# Nanobody design against a Bastillevirus tRNA methyltransferase

The target is tRNA (Cytosine34-2-O-)-methyltransferase from Bastillevirus.

Target sequence: MAGRDEIKNLTWQEAKEYMRRGKIVRHDSWSGYQNLWIMTGSEIAKQFSWGFGEMVGEPYIQDTYVYQDKKNRIHFGKKPPKSLRKDNDWIVCGTWTDKR

Starting nanobody, numbered sequentially along the chain: QVQLVESGGGLVQAGGSLRLSCAASGRTNDAWIMGWFRQAPGKERESVAAILLALGLTHYADSVKGRFTISRDNSKNTVYLQMNSLKPEDTAVYYCAARRVFGAPPSFEWPYWGQGTQVTVSS

Co-folded model of the target and the binder:
């Protein structure tokens, strides 16, 4: 039963909607550090600005999935396997913020 | 934790080309930005080019656009700087640097630097 502290039993479409609103999700079958979220193109552009000394203005950078694997490694642009996108076992497990 | 080793510097005539390489070792992670910086004698270090390794996105200083190209070989953890149409003003020590995309404090520091490789462009 989903309560106010845990949002679970989401379809992939619902999980995407939560990620668009700044949430971090995981699949129920995942363990350890495995998480998924969306990083906006604007935030990716800001990463170039930090420490390089110029703002990057072109071309437009698309919003990108960010996957954290079991070993705490970060992967850009990967969707989950199709098998995980067919069920309703997705869980909100945090909020992505740019506080650091 | 991460070590960077540059190679490919040297002496070249104006109008010529050189290709610099930067091999990275240490933790493997797709969420790195790698960059090239240069410092001429008596001048401040300046940025040259950067690449986000995971997506291949690049950025260049205006002074080198159209002449220099940064590229990557993620299977070898190596980035390259192809420098064409070299000018005497490009003479400098070139440094490879790396930083993470996530988890860094809001700081403009690049925590990992190579030892540098000299590029000298004679007229």
């Amino acid at each position: 039963m989903a309560g106010r502290d845990e949002i679970k039993n989401l379809t992939w479409q619902e999980a995407k909607e939560y990620m668009r609103r700044g949430k971090i999700v995981r699949h129920d079958s995942w363990s350890g550090y495995q998480n998924l979220w969306i990083m906006t193109g604007s935030e990716i552009a800001k990463q170039f600005s930090w420490g390089f000394g110029e703002m990057v203005g072109e071309p437009y950078i698309q919003d990108t999935y960010v996957y954290q694997d079991k070993k705490n490694r970060i992967h850009f642009g990967k969707k989950p396997p199709k098998s995980l996108r067919k069920d309703n076992d997705w869980i909100v497990c945090g909020t992505w913020t740019d506080k650091r | 934790q991460v070590q960077l080793v540059e190679s490919g510097g040297g002496l070249v005539q104006a109008g010529g080309s050189l290709r610099l390489s930067c091999a990275a070792s240490g933790r493997t992670n797709d969420a790195w930005i790698m960059g090239w910086f240069r410092q001429a004698p008596g001048k401040e270090r300046e940025s040259v080019a950067a690449i986000l390794l995971a997506l291949g996105l690049t950025h260049y200083a205006d002074s080198v656009k159209g002449r220099f190209t940064i590229s990557r070989d993620n299977s070898k953890n190596t980035v390259y700087l192809q420098m064409n149409s070299l000018k005497p003003e490009d003479t400098a020590v070139y440094y490879c640097a790396a930083r993470r995309v996530f988890g860094a404090p809001p700081s403009f520091e690049w925590p990992y630097w190579g030892q540098g490789t000299q590029v000298t462009v004679s007229s």

Every structure and binding outcome here is a prediction drawn from a modeled interface, not a measurement.

## Trial 1: P105D

The prediction for P105D is affinity-neutral. Binder P105, in CDR3, has no stable contact with the target. The aspartate variant cannot be placed on the target with confidence, so what the new charge does is unclear. The starting design remains the parent sequence, on which the next replacement is made.

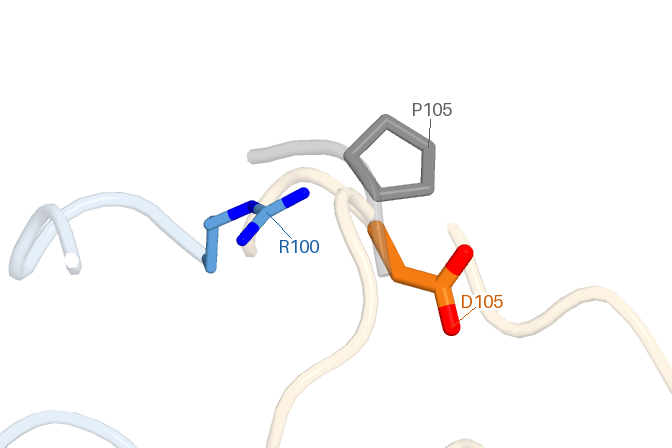
P105D is shown with target R100, with the old side chain in gray, the new one in orange and the target in blue. Only one of the repeated predictions is pictured each time, with dashes for its possible hydrogen bonds; some don't hold up in repeat predictions, and the text doesn't count them.

## Trial 2: V101F

Here V101F greatly raises predicted binding. In CDR3, V101 touches only target Q47, through packing and a backbone hydrogen bond. Phenylalanine keeps both and also reaches target M39, I44, F48 and F76. Elsewhere, binder L55 gains contact with target I44, and binder R99 with target G51.

The ring probably fills a hydrophobic pocket that valine is too short to occupy. V101F joins the parent sequence.

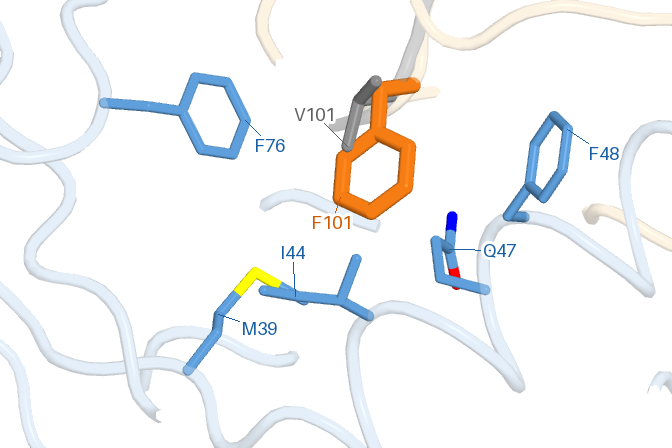
V101F is shown with target M39, I44, Q47, F48 and F76.

## Trial 3: I33V+P105D

The binder with I33V+P105D is expected to bind more avidly than the parent sequence. In CDR1, valine is one carbon smaller than isoleucine but still rests against target F48. Binder position 105 has no lasting contact before or after. The gains lie elsewhere: binder S47 forms a hydrogen bond to the backbone of target F52, and binder R99 trades packing against target G51 for a bond to the backbone of target W50.

This suggests a small resettling of the interface. P105D was neutral in an earlier background, but I33V is untested alone, so the credit stays with the pair. Both are carried forward.

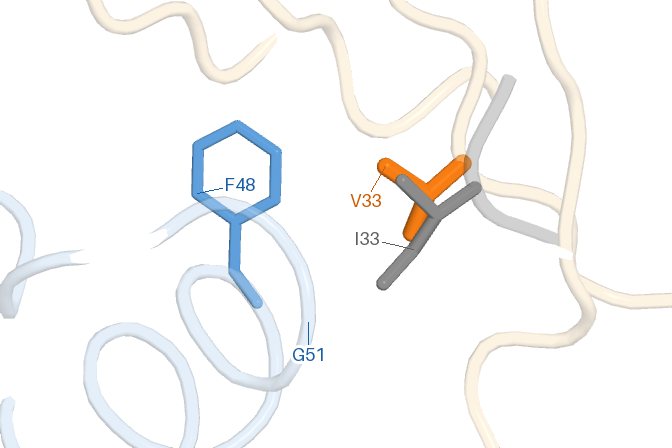
I33V is shown with target F48 and G51.

## Trial 4: W110F

W110F is predicted to be affinity-neutral. Binder W110, in CDR3, lies against target G51 and F52 and hydrogen-bonds to the G51 backbone. Phenylalanine lacks the indole NH and loses the bond while preserving the packing, so the bond appears dispensable. The parent sequence keeps W110.

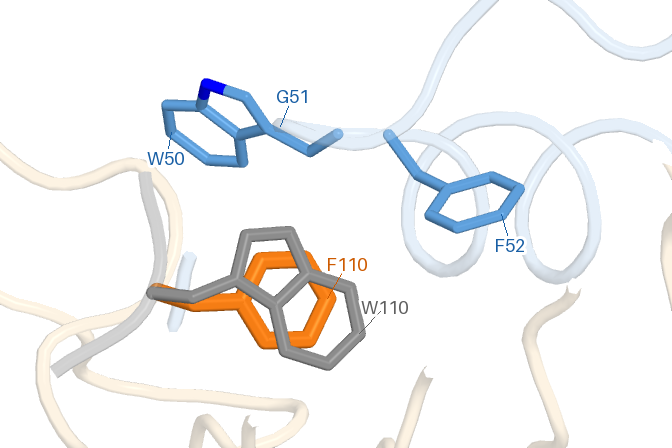
W110F is shown with target W50, G51 and F52.

## Trial 5: A31M+P106I

Here A31M+P106I sharply lowers predicted binding. In CDR1, A31 sits against target I74 and F76, whereas methionine retains only I74. In CDR3, P106 grazes target W50, and isoleucine grazes target Q47 instead. Binder F101 loses its backbone hydrogen bond to target Q47, and binder F102 separates from target V66 and I74.

A bulkier CDR1, the loss of proline's rigidity, or both could be unseating these aromatic residues. This trial cannot separate the causes, and neither replacement is kept.

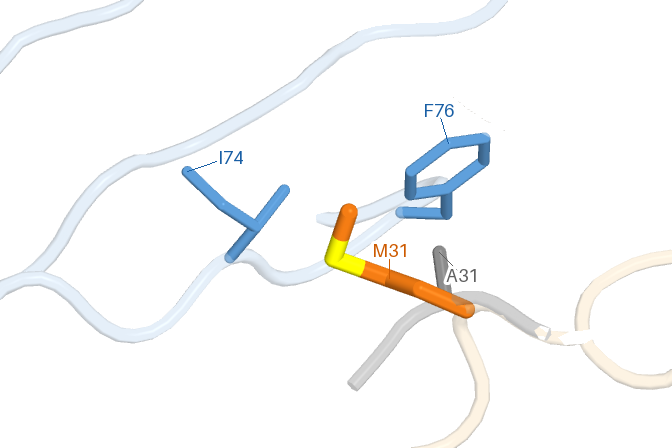
A31M is shown with target I74 and F76.

## Trial 6: A31L

The binder with A31L is expected to bind far less avidly than the parent sequence. Leucine loses alanine's contacts with target I74 and F76 and finds no stable substitute, while binder F102 loses target V66. Extra hydrophobic surface helps only where it fits, and the branched side chain probably lacks room. A31 stays.

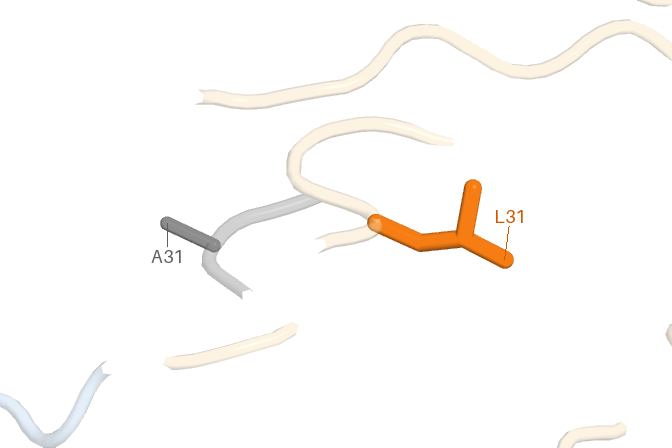
A31L is shown with the old binder laid onto the new pose and no target residue close enough to draw.

## Trial 7: A31M

The prediction for A31M alone is strongly affinity-reducing. Methionine gives up the packing against target I74 and F76 and makes no lasting contact. It is therefore enough to cause a large loss without P106I, whose own effect remains unknown.

Both branched leucine and flexible methionine fare badly, which suggests that this close approach to the target needs a small side chain. The parent sequence is unchanged.

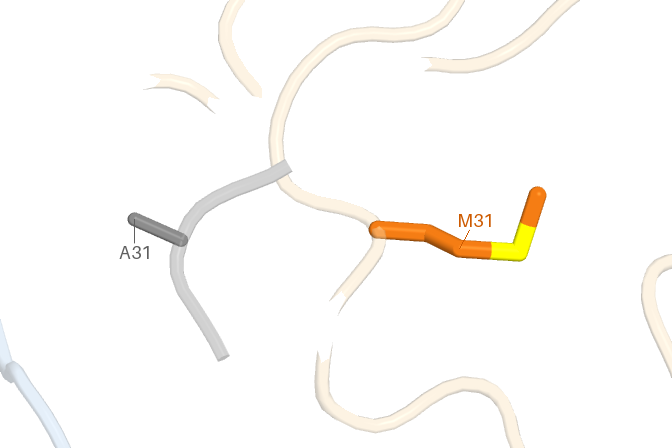
A31M is shown with the old binder superimposed on the new pose and no target residue near enough to include.

## Trial 8: F108G

Here F108G raises predicted binding. This CDR3 phenylalanine touched target S49 and W50 in the starting design, but it has no stable contact in the parent sequence. Glycine only brushes target W50 and G51, while binder A104 gains a backbone-to-backbone hydrogen bond with target R100.

Removing an idle ring, or allowing the backbone angles that glycine can adopt, may let the loop settle against the target. F108G joins the parent sequence.

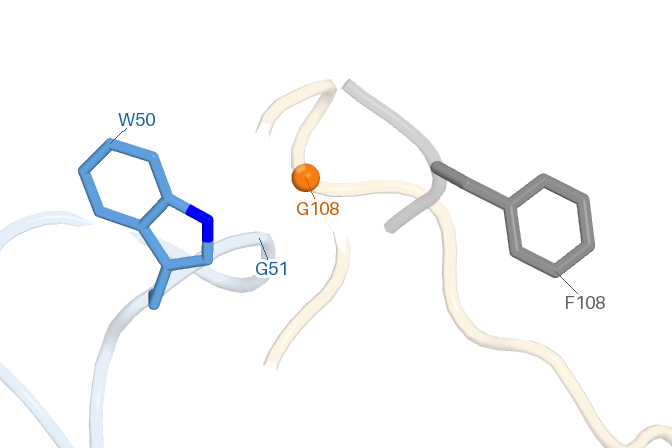
F108G is shown with target W50 and G51, with the old binder laid onto the new pose.

## Trial 9: D30W+V33Y

The binder with D30W+V33Y is expected to bind far less avidly than the parent sequence. In CDR1, D30 makes marginal contact with target R73, and V33 rests on target F48. The variant has no reliable modeled placement, so its contacts cannot explain the loss. Crowding by two large rings is plausible, but neither replacement can be singled out. Both are dropped.

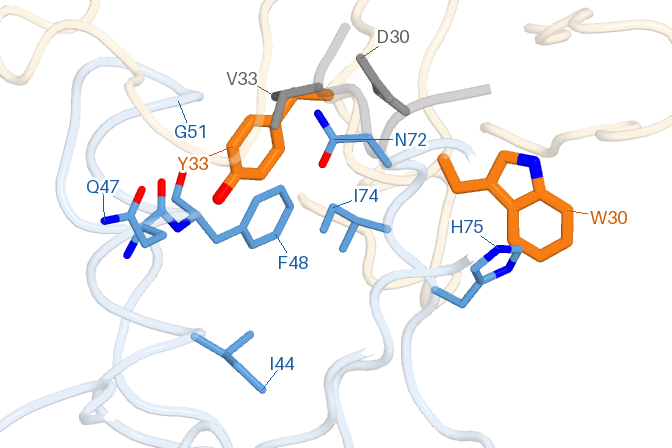
D30W+V33Y is shown with target I44, Q47, F48, G51, N72, I74 and H75.

## Trial 10: F101Y

F101Y is predicted to be strongly affinity-reducing. Tyrosine keeps the contacts with target M39, Q47, F48 and F76, but exchanges packing against target I44 for a hydrogen bond to its backbone. Farther along CDR3, binder A104 and D105 lose their backbone bonds to target R100 and W50, respectively.

A new hydrogen bond need not be a net gain. Burying the hydroxyl in a hydrophobic pocket probably carries a desolvation cost and shifts the loop. F101 stays.

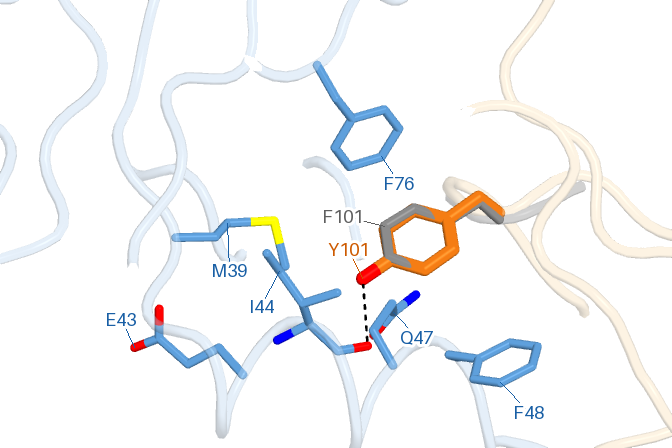
F101Y is shown with target M39, E43, I44, Q47, F48 and F76.

## Trial 11: L55F

Here L55F keeps predicted binding steady. Both leucine and phenylalanine at this CDR2 position lean on target F76. The ring finds no additional partner, so leucine seems to supply enough hydrophobic contact. The parent sequence keeps L55.

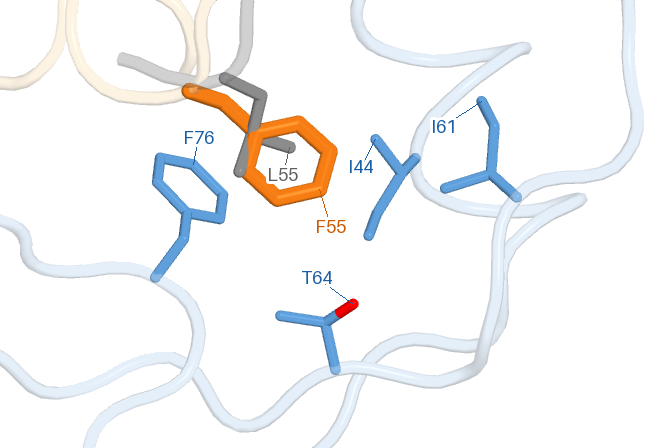
L55F is shown with target I44, I61, T64 and F76.

## Trial 12: N29V

The binder with N29V is expected to bind about as avidly as the parent sequence. N29, in CDR1, skims target R73 and I74, while valine has no persistent contact. Binder K65 gains a hydrogen bond to the backbone of target V56, without an evident net benefit. Binder position 29 appears peripheral, and the replacement is not kept.

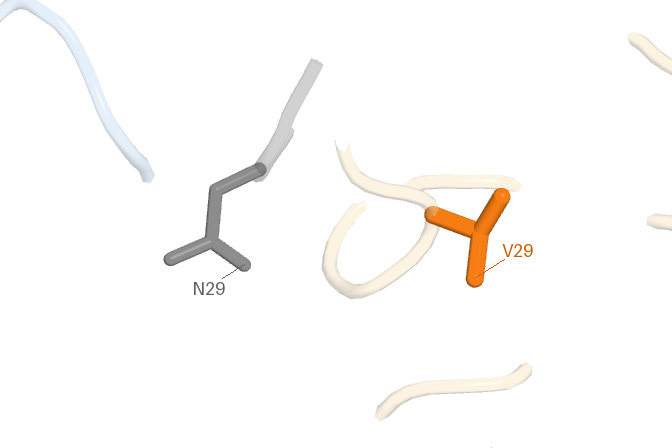
N29V is shown with the old binder laid onto the new pose and no target residue close enough to draw.

## Trial 13: R99S

The prediction for R99S is strongly affinity-reducing. Binder R99, in CDR3, hydrogen-bonds to the backbone of target Q47, F48 and W50, and serine makes none of these bonds. Binder S47, G103 and A104 also lose their bonds to the backbone of target F52, K99 and R100, respectively. New packing between binder K65 and target V56 does not compensate.

With its long reach and several hydrogen-bond donors, arginine probably anchors a wider network that serine is too short to support. R99 stays.

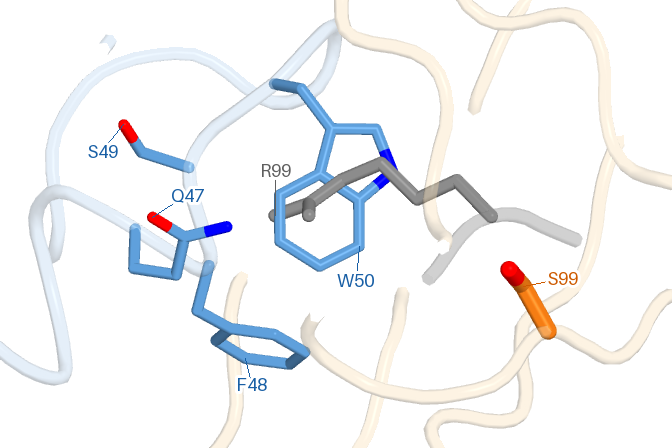
R99S is shown with target Q47, F48, S49 and W50.

## Trial 14: G108N

Here G108N lowers predicted binding. Asparagine loses the light contact that this CDR3 glycine makes with target W50 and G51. Binder D105 also loses its backbone bond to target W50, and binder H59 its packing against target M55.

Glycine now outperforms both an aromatic and a polar residue, which points to small size or backbone freedom as the useful property. G108 stays.

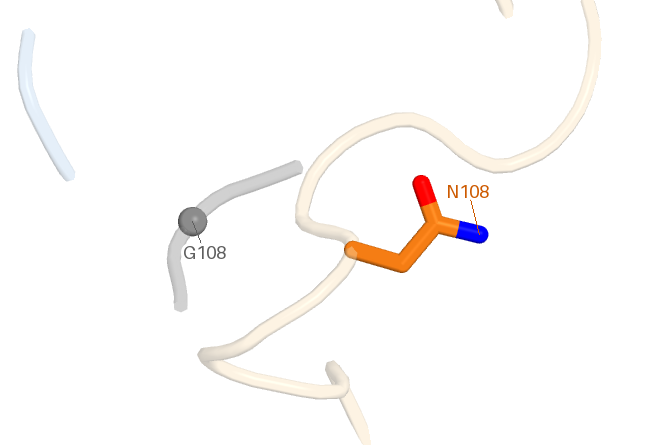
G108N is shown with the old binder superimposed on the new pose and no target residue near enough to include.

## Trial 15: P106T

The binder with P106T is expected to bind less avidly than the parent sequence. Threonine makes fuller contact with target W50 than proline does, but binder A104 loses its backbone bond to target R100. Proline restricts its own backbone, so its value may lie in shaping CDR3 more than in touching the target. P106 stays.

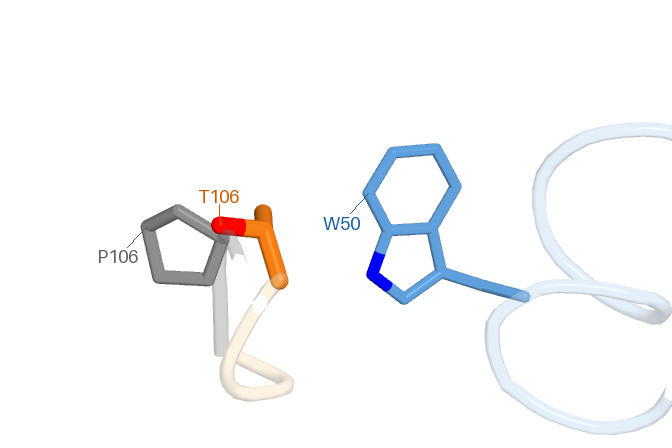
P106T is shown with target W50.

## Trial 16: A104Y

A104Y is predicted to be affinity-neutral. In CDR3, tyrosine preserves alanine's contact with target W50 and its backbone bond to target R100, and adds packing against that arginine. However, binder G103 and D105 lose their backbone bonds to target K99 and W50, respectively. The gain and losses may cancel, and the parent sequence keeps A104.

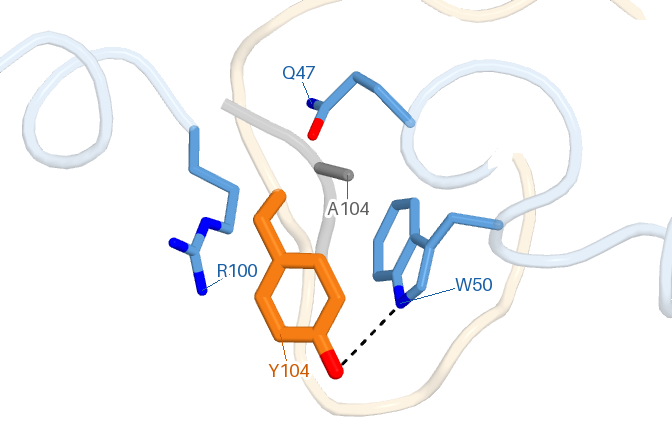
A104Y is shown with target Q47, W50 and R100.

## Trial 17: L52F+D105N

Here L52F+D105N keeps predicted binding steady. In CDR2, phenylalanine retains leucine's contact with target F48 and adds target F76. Binder L55 also gains target I44, and binder F102 gains target F76. In CDR3, asparagine only brushes target W50, where D105 made a backbone hydrogen bond.

The added packing may offset the lost bond, or both may matter little. Neither replacement is carried forward.

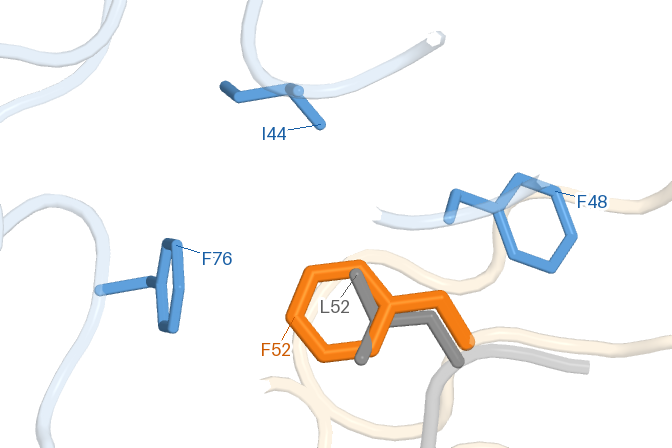
L52F is shown with target I44, F48 and F76.

## The final design

The best design overall carries I33V+V101F+P105D+F108G. It is predicted to bind far better than the starting nanobody, and its interface is modeled with confidence.

Final sequence: QVQLVESGGGLVQAGGSLRLSCAASGRTNDAWVMGWFRQAPGKERESVAAILLALGLTHYADSVKGRFTISRDNSKNTVYLQMNSLKPEDTAVYYCAARRFFGADPSGEWPYWGQGTQVTVSS

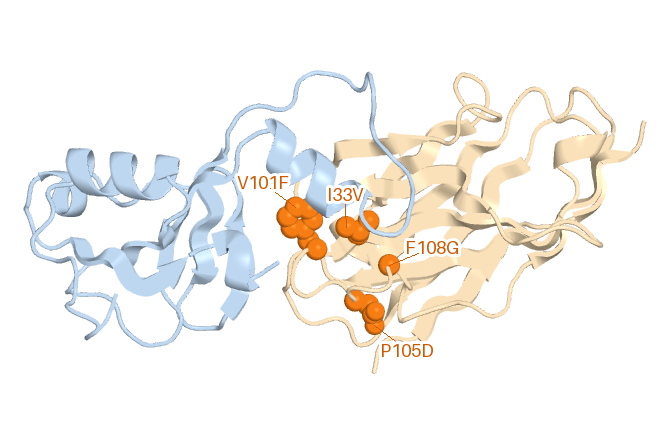
The final complex is shown with the target in pale blue, the binder in pale orange and the side chains that differ from the start as orange spheres.

## What this target wants from a binder

The predictions favor hydrophobic packing supported by hydrogen bonds to the target's backbone. At binder position 101 they favor phenylalanine, which reaches target M39, I44, F48 and F76. At binder position 99 they favor arginine, which bonds to the backbone of target Q47, F48 and W50. Binder F102 covers a neighboring patch that includes target W37, V66, I74 and W96, while binder F37, S47, A50 and H59 gather around target F52, although no trial varies these residues.

The models also prefer a small alanine at binder position 31, against target I74 and F76, and a CDR3 containing P106 and G108, which probably position the loop's backbone for hydrogen bonding. Binder V33 and D105 are favored as a pair. There is more latitude at binder position 55, which accepts leucine or phenylalanine, and at 110, which accepts tryptophan or phenylalanine.

The predictions argue against bulk at binder position 31, large rings at 30 and 33 together, a hydroxyl on the ring at 101, and a short side chain at 99. They also caution against replacing P106 or G108 merely because these residues make so little contact with the target.